Side-chain swaps in an antibody against photosystem II extrinsic protein V

A proline at the start of a helix presents its nonpolar ring beside a run of charged and polar side chains. This is the site addressed here on photosystem II extrinsic protein V from Cyanidium caldarium, and the binder is an antibody Fv.

Target sequence: IEVAKDTNGGILNIAPEQLKRGKRLFNSHCSSCHVGGITKTNPNIGLDLESLSLATPPRNNLDALVDYMKNPTTYDGSESIAQIHPSIASSDIFPKMRDLSEDDLYAIAAHILTQPQIQAEKWGGGKIYYTKRSM

Starting design: VH: EVQLVQSGAEVKKPGSSVKVSCKASGGTSDNYLVSWVRQAPGQGLEWMGAITSKYGSTNYAQKFQGRVTITADESTSTAYMELSSLRSEDTAVYYCARVDSPQDLNLYWGQGTLVTVSS VL: NFMLTQPHSVSESPGKTVTISCTRSSGKIKPAYVQWYQQRPGSAPTTVIYESNKRPSGVPDRFSGSIDSSSNSASLTISGLKTEDEADYYCQSVDFRHSSYIFGGGTKLTVL

Computed backbone of the complex, before any changes:
Amino acid sequence: IEVAKDTNGGILNIAPEQLKRGKRLFNSHCSSCHVGGITKTNPNIGLDLESLSLATPPRNNLDALVDYMKNPTTYDGSESIAQIHPSIASSDIFPKMRDLSEDDLYAIAAHILTQPQIQAEKWGGGKIYYTKRSM
Amino acid sequence: EVQLVQSGAEVKKPGSSVKVSCKASGGTSDNYLVSWVRQAPGQGLEWMGAITSKYGSTNYAQKFQGRVTITADESTSTAYMELSSLRSEDTAVYYCARVDSPQDLNLYWGQGTLVTVSS
Amino acid sequence: NFMLTQPHSVSESPGKTVTISCTRSSGKIKPAYVQWYQQRPGSAPTTVIYESNKRPSGVPDRFSGSIDSSSNSASLTISGLKTEDEADYYCQSVDFRHSSYIFGGGTKLTVL
Repeated sequence: IEVAKDTNGGILNIAPEQLKRGKRLFNSHCSSCHVGGITKTNPNIGLDLESLSLATPPRNNLDALVDYMKNPTTYDGSESIAQIHPSIASSDIFPKMRDLSEDDLYAIAAHILTQPQIQAEKWGGGKIYYTKRSM
Repeated sequence: EVQLVQSGAEVKKPGSSVKVSCKASGGTSDNYLVSWVRQAPGQGLEWMGAITSKYGSTNYAQKFQGRVTITADESTSTAYMELSSLRSEDTAVYYCARVDSPQDLNLYWGQGTLVTVSS
Repeated sequence: NFMLTQPHSVSESPGKTVTISCTRSSGKIKPAYVQWYQQRPGSAPTTVIYESNKRPSGVPDRFSGSIDSSSNSASLTISGLKTEDEADYYCQSVDFRHSSYIFGGGTKLTVL
């Protein structure tokens, strides 16, 4: 399954081992708030490709998602939110983040970016799921 | 149980291209990955690149970027690796190796194809 | 990319136990799965360990794999050595940043 690596047109086909690890880590580190690709604390901004693409900077690629997990920002990119969102930068507050390597972050990012192809409208699907009019 | 059968040995001149085939039998998934790995005489294993079957997506090792092309034909369950601009140091046994599904990461290996590049 | 370093050769007597190490040069080995391949002279590789510690069907339980986070290494352990275990052994992992396979340099096991 292909994902964007960066904003320069780089594309990677994700290895099966990376997908398997990413699913495991997403479930253990992210799914309390992001199960199914939603955001429980803000249902309007999920982990679907549209929401990720409209962030500043766009987060619909591997490198940008990894950067977010190191140093998360507001949706408009103007301020750090490391004090309220789990990250490497805030691992003193969020101790589960201490055991994640950079490879782990790339595995989680790969999981997030591949789910639209695997789960389609179910991923981030609060918007799509509730419309019912989708064919 | 997946079995991989590769095309026969080839002798090539420098500057030419070679295309090696890898036919699968016994596979149970339409979502598999085939890697190509080579081994020069007396040397270790060197990853060249891979293709996923369902989407036809490829990754290539940086060393081979621009010289290698990996393709797959779903109708015949066959993957191909083509290496261009051959040099004497490309003399090696070329293996295909397959992960048959995302749920089972075991790698099944082909028998190898010797490619000899000599003038 | 990172490198995986293996000892060049190891030897041990039949019936004994040998351990072959596979050390990752940068980044942590624990998150990536480690595979081990056996290659007898003149033959294609075959998988003896996948997902760090699992055996394919037909591989004897005297083959085992493990990860040691403190030394940043994987290990293949072969107990009850038999002469048929004499082969080259390669470890392999995945570079998640580039989604690419990385092989160790190989270890020649001699059973004396």

All structures and binding effects below are computed predictions, not experimental measurements. Antibody residues carry H: (heavy) or L: (light) and are numbered sequentially along each chain; unprefixed residues belong to the target. Each step modifies the incumbent, the best design so far, and is judged against it.

Step 1. Problem: In CDR-L1, L:Lys28 rests against Ser101 and L:Pro31 against Asp104. What do L:Lys28Asn and L:Pro31Ser do together? Solution: Predicted affinity increases, and both swaps are kept. L:Ser31 hydrogen-bonds to Ser101 and Asp104, touches Asp103 and makes a backbone hydrogen bond to Arg21, while L:Asn28 only grazes the target. Serine probably suits this polar patch better than proline, though neither swap is tested alone.

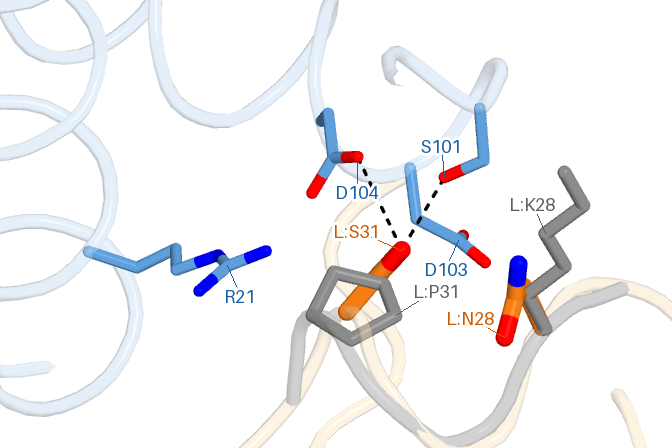
L:Lys28Asn and L:Pro31Ser near Arg21, Ser101, Asp103 and Asp104, with old side chains gray, new ones orange and target residues blue. Throughout, dashed lines are the polar contacts of just the one model drawn; the discussion ignores those that don't recur across predictions.

Step 2. Problem: L:Ser99 in CDR-L3 touches Ile14 and hydrogen-bonds to Gln18 and the backbones of Asn13 and Ala15. How does L:Ser99Leu fare? Solution: Predicted affinity decreases sharply, so the incumbent stays. No reliable pose emerges. Leucine lacks the hydroxyl and is probably too bulky so near the target's backbone.

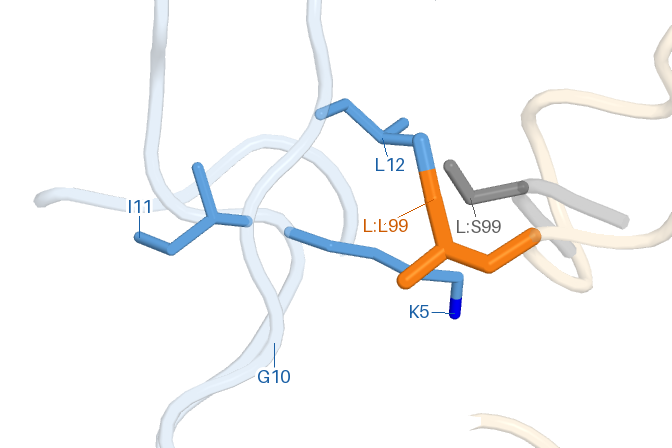
L:Ser99Leu, with the old binder overlaid on the new pose, near Lys5, Gly10, Ile11 and Leu12.

Step 3. Problem: H:Pro102 in CDR-H3 only brushes Pro16 and Lys20. What follows from H:Pro102Phe? Solution: The predicted effect is slightly positive, and the swap carries forward. The phenyl ring lies against Pro16 and Leu19, plausibly covering nonpolar surface that the shorter residue cannot reach.

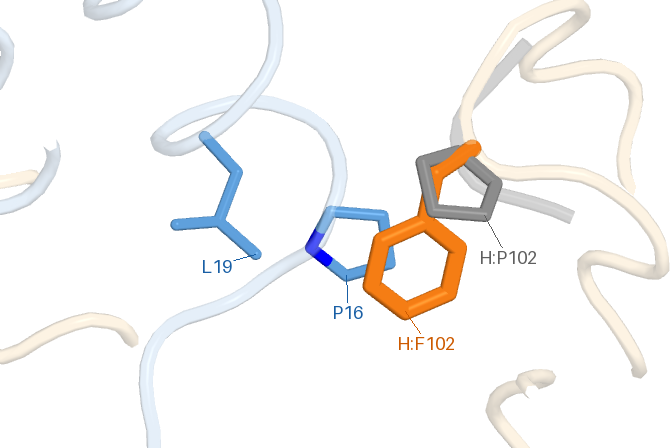
H:Pro102Phe beside Pro16 and Leu19.

Step 4. Problem: H:Val99 in CDR-H3 touches Pro16. L:Phe96 in CDR-L3 contacts Glu17, Gln18, Arg21, Asp103 and Ala107, and its backbone hydrogen-bonds to Gln18. What happens with H:Val99Leu plus L:Phe96Ala? Solution: Predicted affinity is essentially unchanged, and neither swap is kept. The leucine still meets Pro16, but the alanine scarcely reaches the target. Among other shifts, L:Arg97 gains a salt bridge to Asp103. That bridge or the larger leucine may offset the missing ring, but the effects cannot be separated.

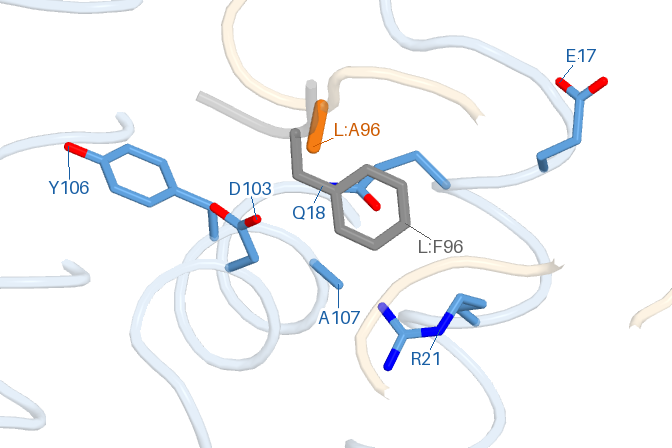
L:Phe96Ala among Glu17, Gln18, Arg21, Asp103, Tyr106 and Ala107.

Step 5. Problem: L:Phe96 spans the helices bearing Gln18 and Ala107. What does L:Phe96Gln do alone? Solution: The predicted effect is strongly negative, and phenylalanine stays. The complex cannot be modelled with confidence. Since alanine is tolerated alongside H:Val99Leu, losing the ring may be only part of the cost; burying a polar amide without suitable partners could add to it.

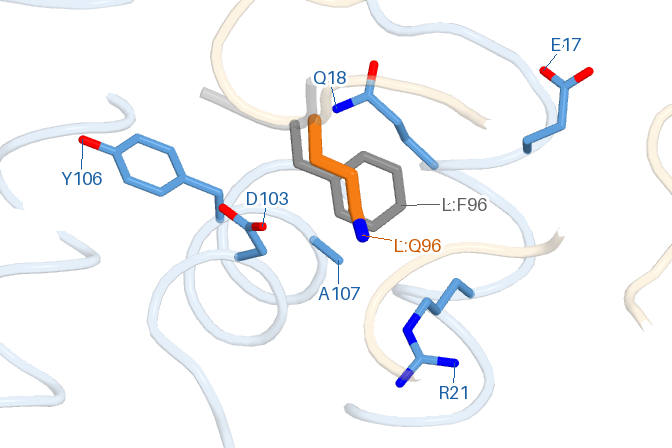
L:Phe96Gln with Glu17, Gln18, Arg21, Asp103, Tyr106 and Ala107.

Step 6. Problem: L:Ser31 hydrogen-bonds to Arg21, Ser101 and Asp104. How does L:Ser31Asn compare? Solution: The predicted effect is about neutral, so serine remains. Asparagine bonds to Arg21, Asp104 and the backbone of Asp99, and L:Lys30 gains a salt bridge to Asp99. One small polar residue's network seems as serviceable as the other's.

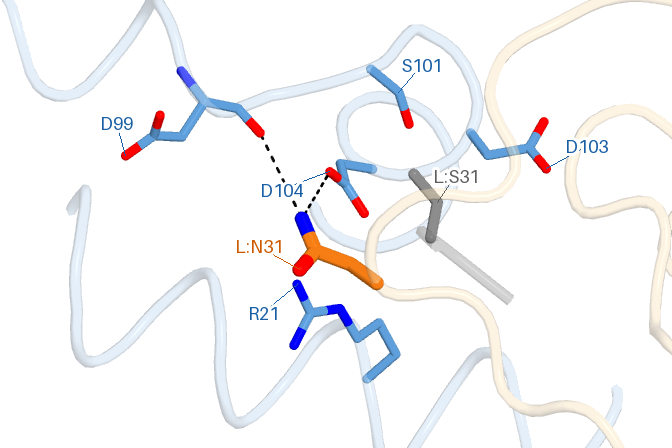
L:Ser31Asn near Arg21, Asp99, Ser101, Asp103 and Asp104.

Step 7. Problem: H:Leu105 in CDR-H3 sits against Pro16, Glu17 and Lys20. What is the effect of H:Leu105His? Solution: Predicted affinity decreases, and the swap is dropped. Histidine retains Pro16 and Glu17 but loses Lys20. The backbone bond from H:Gln103 to Lys20 also disappears, as does the contact of H:Phe102 with Leu19. A flat, polar ring probably fits here less well than branched, nonpolar leucine.

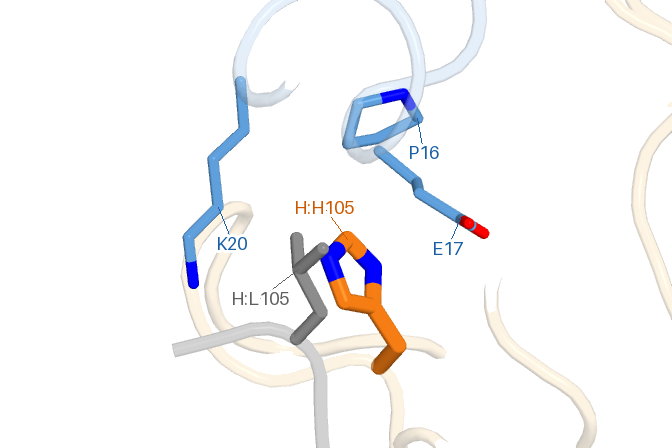
H:Leu105His beside Pro16, Glu17 and Lys20.

Step 8. Problem: L:Ser31 lies among Arg21, Ser101, Asp103 and Asp104. What comes of L:Ser31Trp? Solution: A large decrease in predicted affinity leaves the incumbent in place. There is no dependable pose to inspect, but the indole likely overfills a polar space that accepts serine or asparagine.

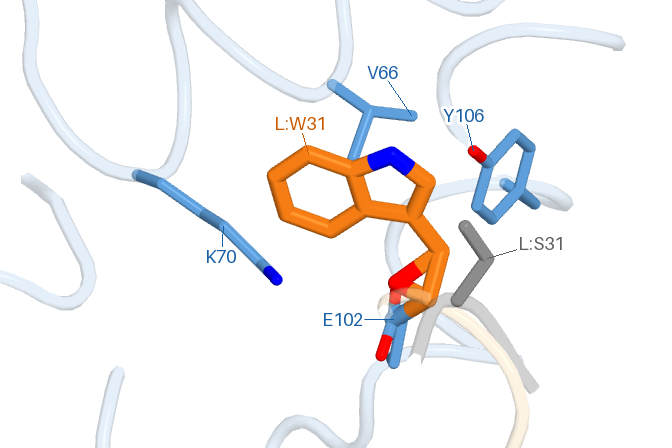
L:Ser31Trp, with the old binder overlaid on the new pose, near Val66, Lys70, Glu102 and Tyr106.

Step 9. Problem: H:Leu33 in CDR-H1 touches Pro16. How does the design respond to H:Leu33Tyr? Solution: Predicted affinity increases, and this variant becomes the incumbent. Tyrosine covers Ala15 as well as Pro16. Its broad face probably suits these small nonpolar residues, as aromatic rings often pair well with proline.

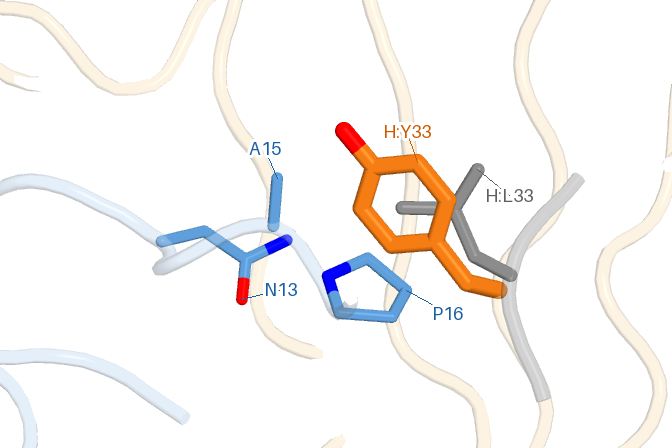
H:Leu33Tyr near Asn13, Ala15 and Pro16.

Step 10. Problem: L:Ser99 bonds to Asn13, Ala15 and Gln18. What does L:Ser99Trp bring? Solution: The predicted effect is large and negative, so serine is retained. As with leucine, the binder's placement is uncertain. Both results suggest that this position needs a small hydrogen-bonding side chain.

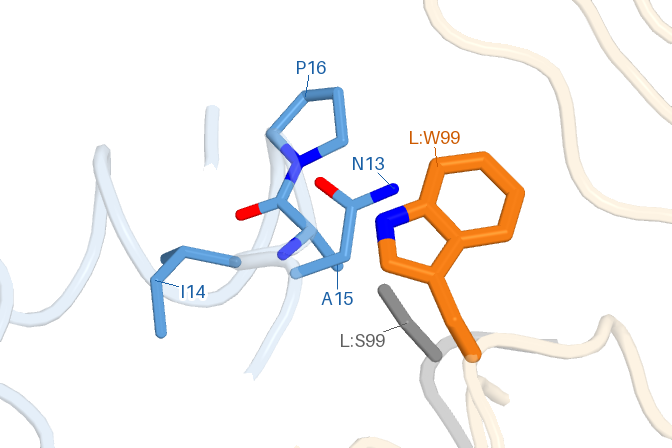
L:Ser99Trp, with the old binder overlaid on the new pose, near Asn13, Ile14, Ala15 and Pro16.

Step 11. Problem: H:Ser57 in CDR-H2 touches Glu2 and hydrogen-bonds to Asn13 and the backbone of Ile1, while H:Leu105 meets Pro16, Glu17 and Lys20. What results from H:Ser57Tyr with H:Leu105Tyr? Solution: Predicted affinity decreases greatly, and both swaps are discarded. H:Tyr57 lies along Ile1, Glu2 and Asn13 but lacks serine's side-chain hydrogen bonds. H:Tyr105 loses Glu17, while H:Tyr55, H:Asn59 and H:Val99 also lose contacts. The added bulk may push these neighbors off the target, though either swap could be responsible.

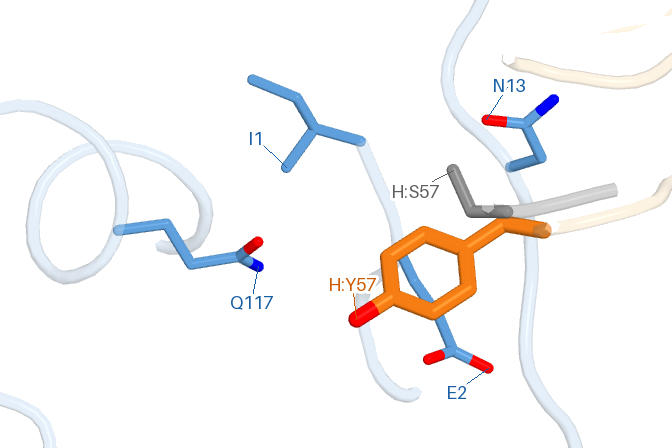
H:Ser57Tyr with Ile1, Glu2, Asn13 and Gln117.

Step 12. Problem: H:Ser57 bonds to Ile1 and Asn13, and the partners of L:Phe96 include Glu17, Arg21 and Asp103. How do H:Ser57Ala and L:Phe96Lys fare together? Solution: The incumbent stands, because the predicted effect is strongly negative. No trustworthy pose is available. Alanine removes a hydroxyl, and lysine may bury a charge where glutamine is already unfavorable, but their shares of the loss are unknown.

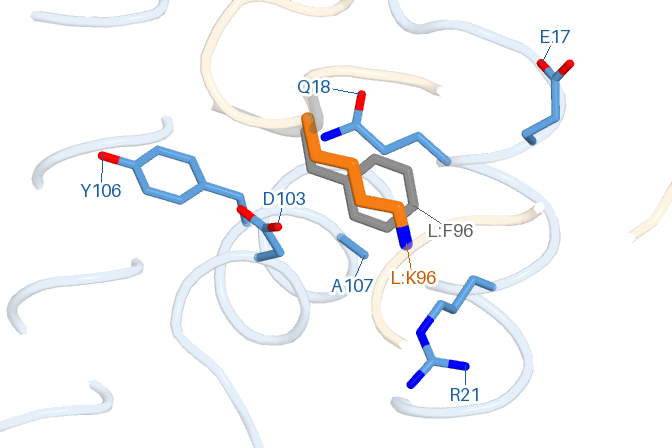
L:Phe96Lys among Glu17, Gln18, Arg21, Asp103, Tyr106 and Ala107.

Step 13. Problem: H:Tyr33 covers Ala15 and Pro16. What does H:Tyr33Asn change? Solution: The predicted effect is negative, and tyrosine stays. Asparagine reaches only Pro16, and the CDR-H2 hydrogen bonds to Asn13 rearrange. Leucine also misses Ala15, which supports the idea that the ring's wider coverage matters.

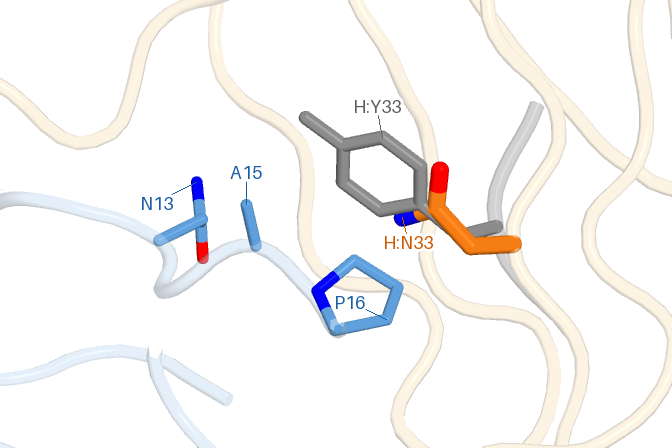
H:Tyr33Asn beside Asn13, Ala15 and Pro16.

Step 14. Problem: H:Phe102 rests on Pro16 and Leu19. Where does H:Phe102Tyr leave the design? Solution: Predicted affinity holds about level, so phenylalanine remains. Tyrosine keeps both contacts, suggesting that the ring does the work and the hydroxyl adds little.

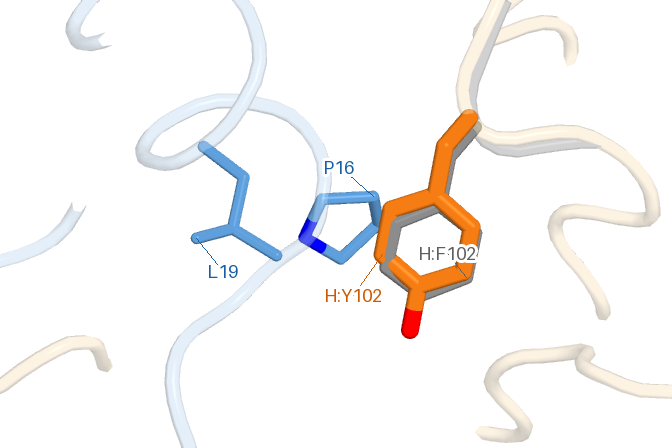
H:Phe102Tyr near Pro16 and Leu19.

Step 15. Problem: L:Arg97 in CDR-L3 forms a salt bridge with Glu102, touches Tyr106 and sits near the like-charged Lys5. What is the outcome of L:Arg97Val? Solution: The predicted effect is negligible, and the swap is not adopted. Valine keeps only the Tyr106 contact. Losing the attraction to Glu102 may be balanced by removing the repulsion from Lys5.

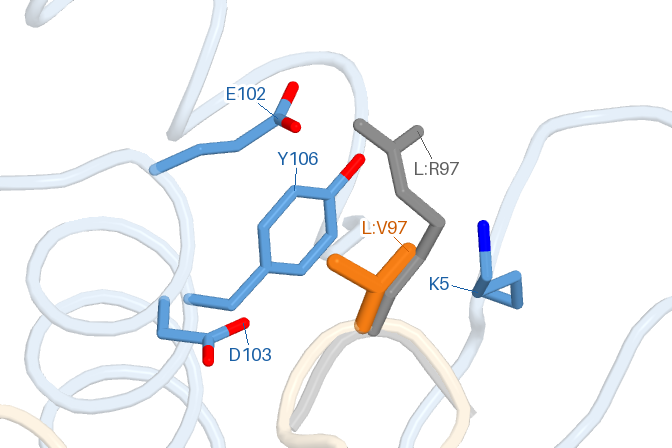
L:Arg97Val with Lys5, Glu102, Asp103 and Tyr106.

The best design overall is the incumbent from step 9, carrying L:Lys28Asn, L:Pro31Ser, H:Pro102Phe and H:Leu33Tyr. Its predicted affinity is far above the starting design's, and its interface is modelled with confidence.

Final design: VH: EVQLVQSGAEVKKPGSSVKVSCKASGGTSDNYYVSWVRQAPGQGLEWMGAITSKYGSTNYAQKFQGRVTITADESTSTAYMELSSLRSEDTAVYYCARVDSFQDLNLYWGQGTLVTVSS VL: NFMLTQPHSVSESPGKTVTISCTRSSGNIKSAYVQWYQQRPGSAPTTVIYESNKRPSGVPDRFSGSIDSSSNSASLTISGLKTEDEADYYCQSVDFRHSSYIFGGGTKLTVL

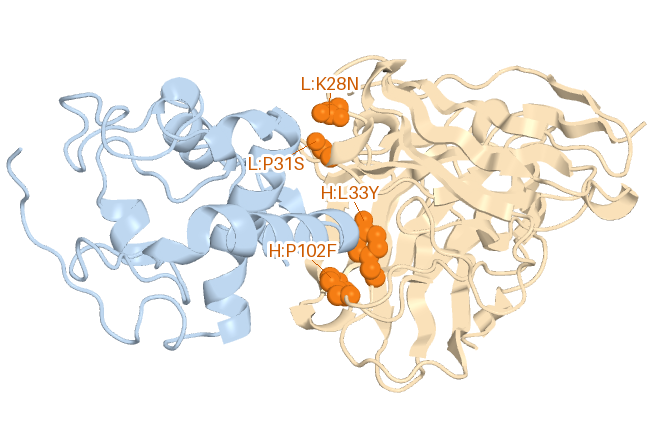
The final complex, with the target pale blue, the binder pale orange and side chains that differ from the start as orange spheres.

For this target, the predictions favor nonpolar cover around Pro16: tyrosine at H:33, phenylalanine or tyrosine at H:102, and leucine at H:105. They favor small hydrogen-bonding residues against the target's backbone and polar patches: serine at L:99, serine or asparagine at L:31, and probably serine at H:57, which is changed only in pairs. L:Phe96 bridges the two helices, although alanine there is tolerated alongside H:Val99Leu. The salt bridge from L:Arg97 appears dispensable, while those from L:Arg24 to Asp103 and L:Glu51 to Lys20 are untested.

The predictions disfavor bulky side chains at L:31 and L:99, glutamine and possibly lysine at L:96, histidine at H:105, asparagine at H:33, and paired tyrosines at H:57 and H:105. Larger side chains are expected to help where they reach uncovered nonpolar surface, and to hurt where they displace close hydrogen bonds.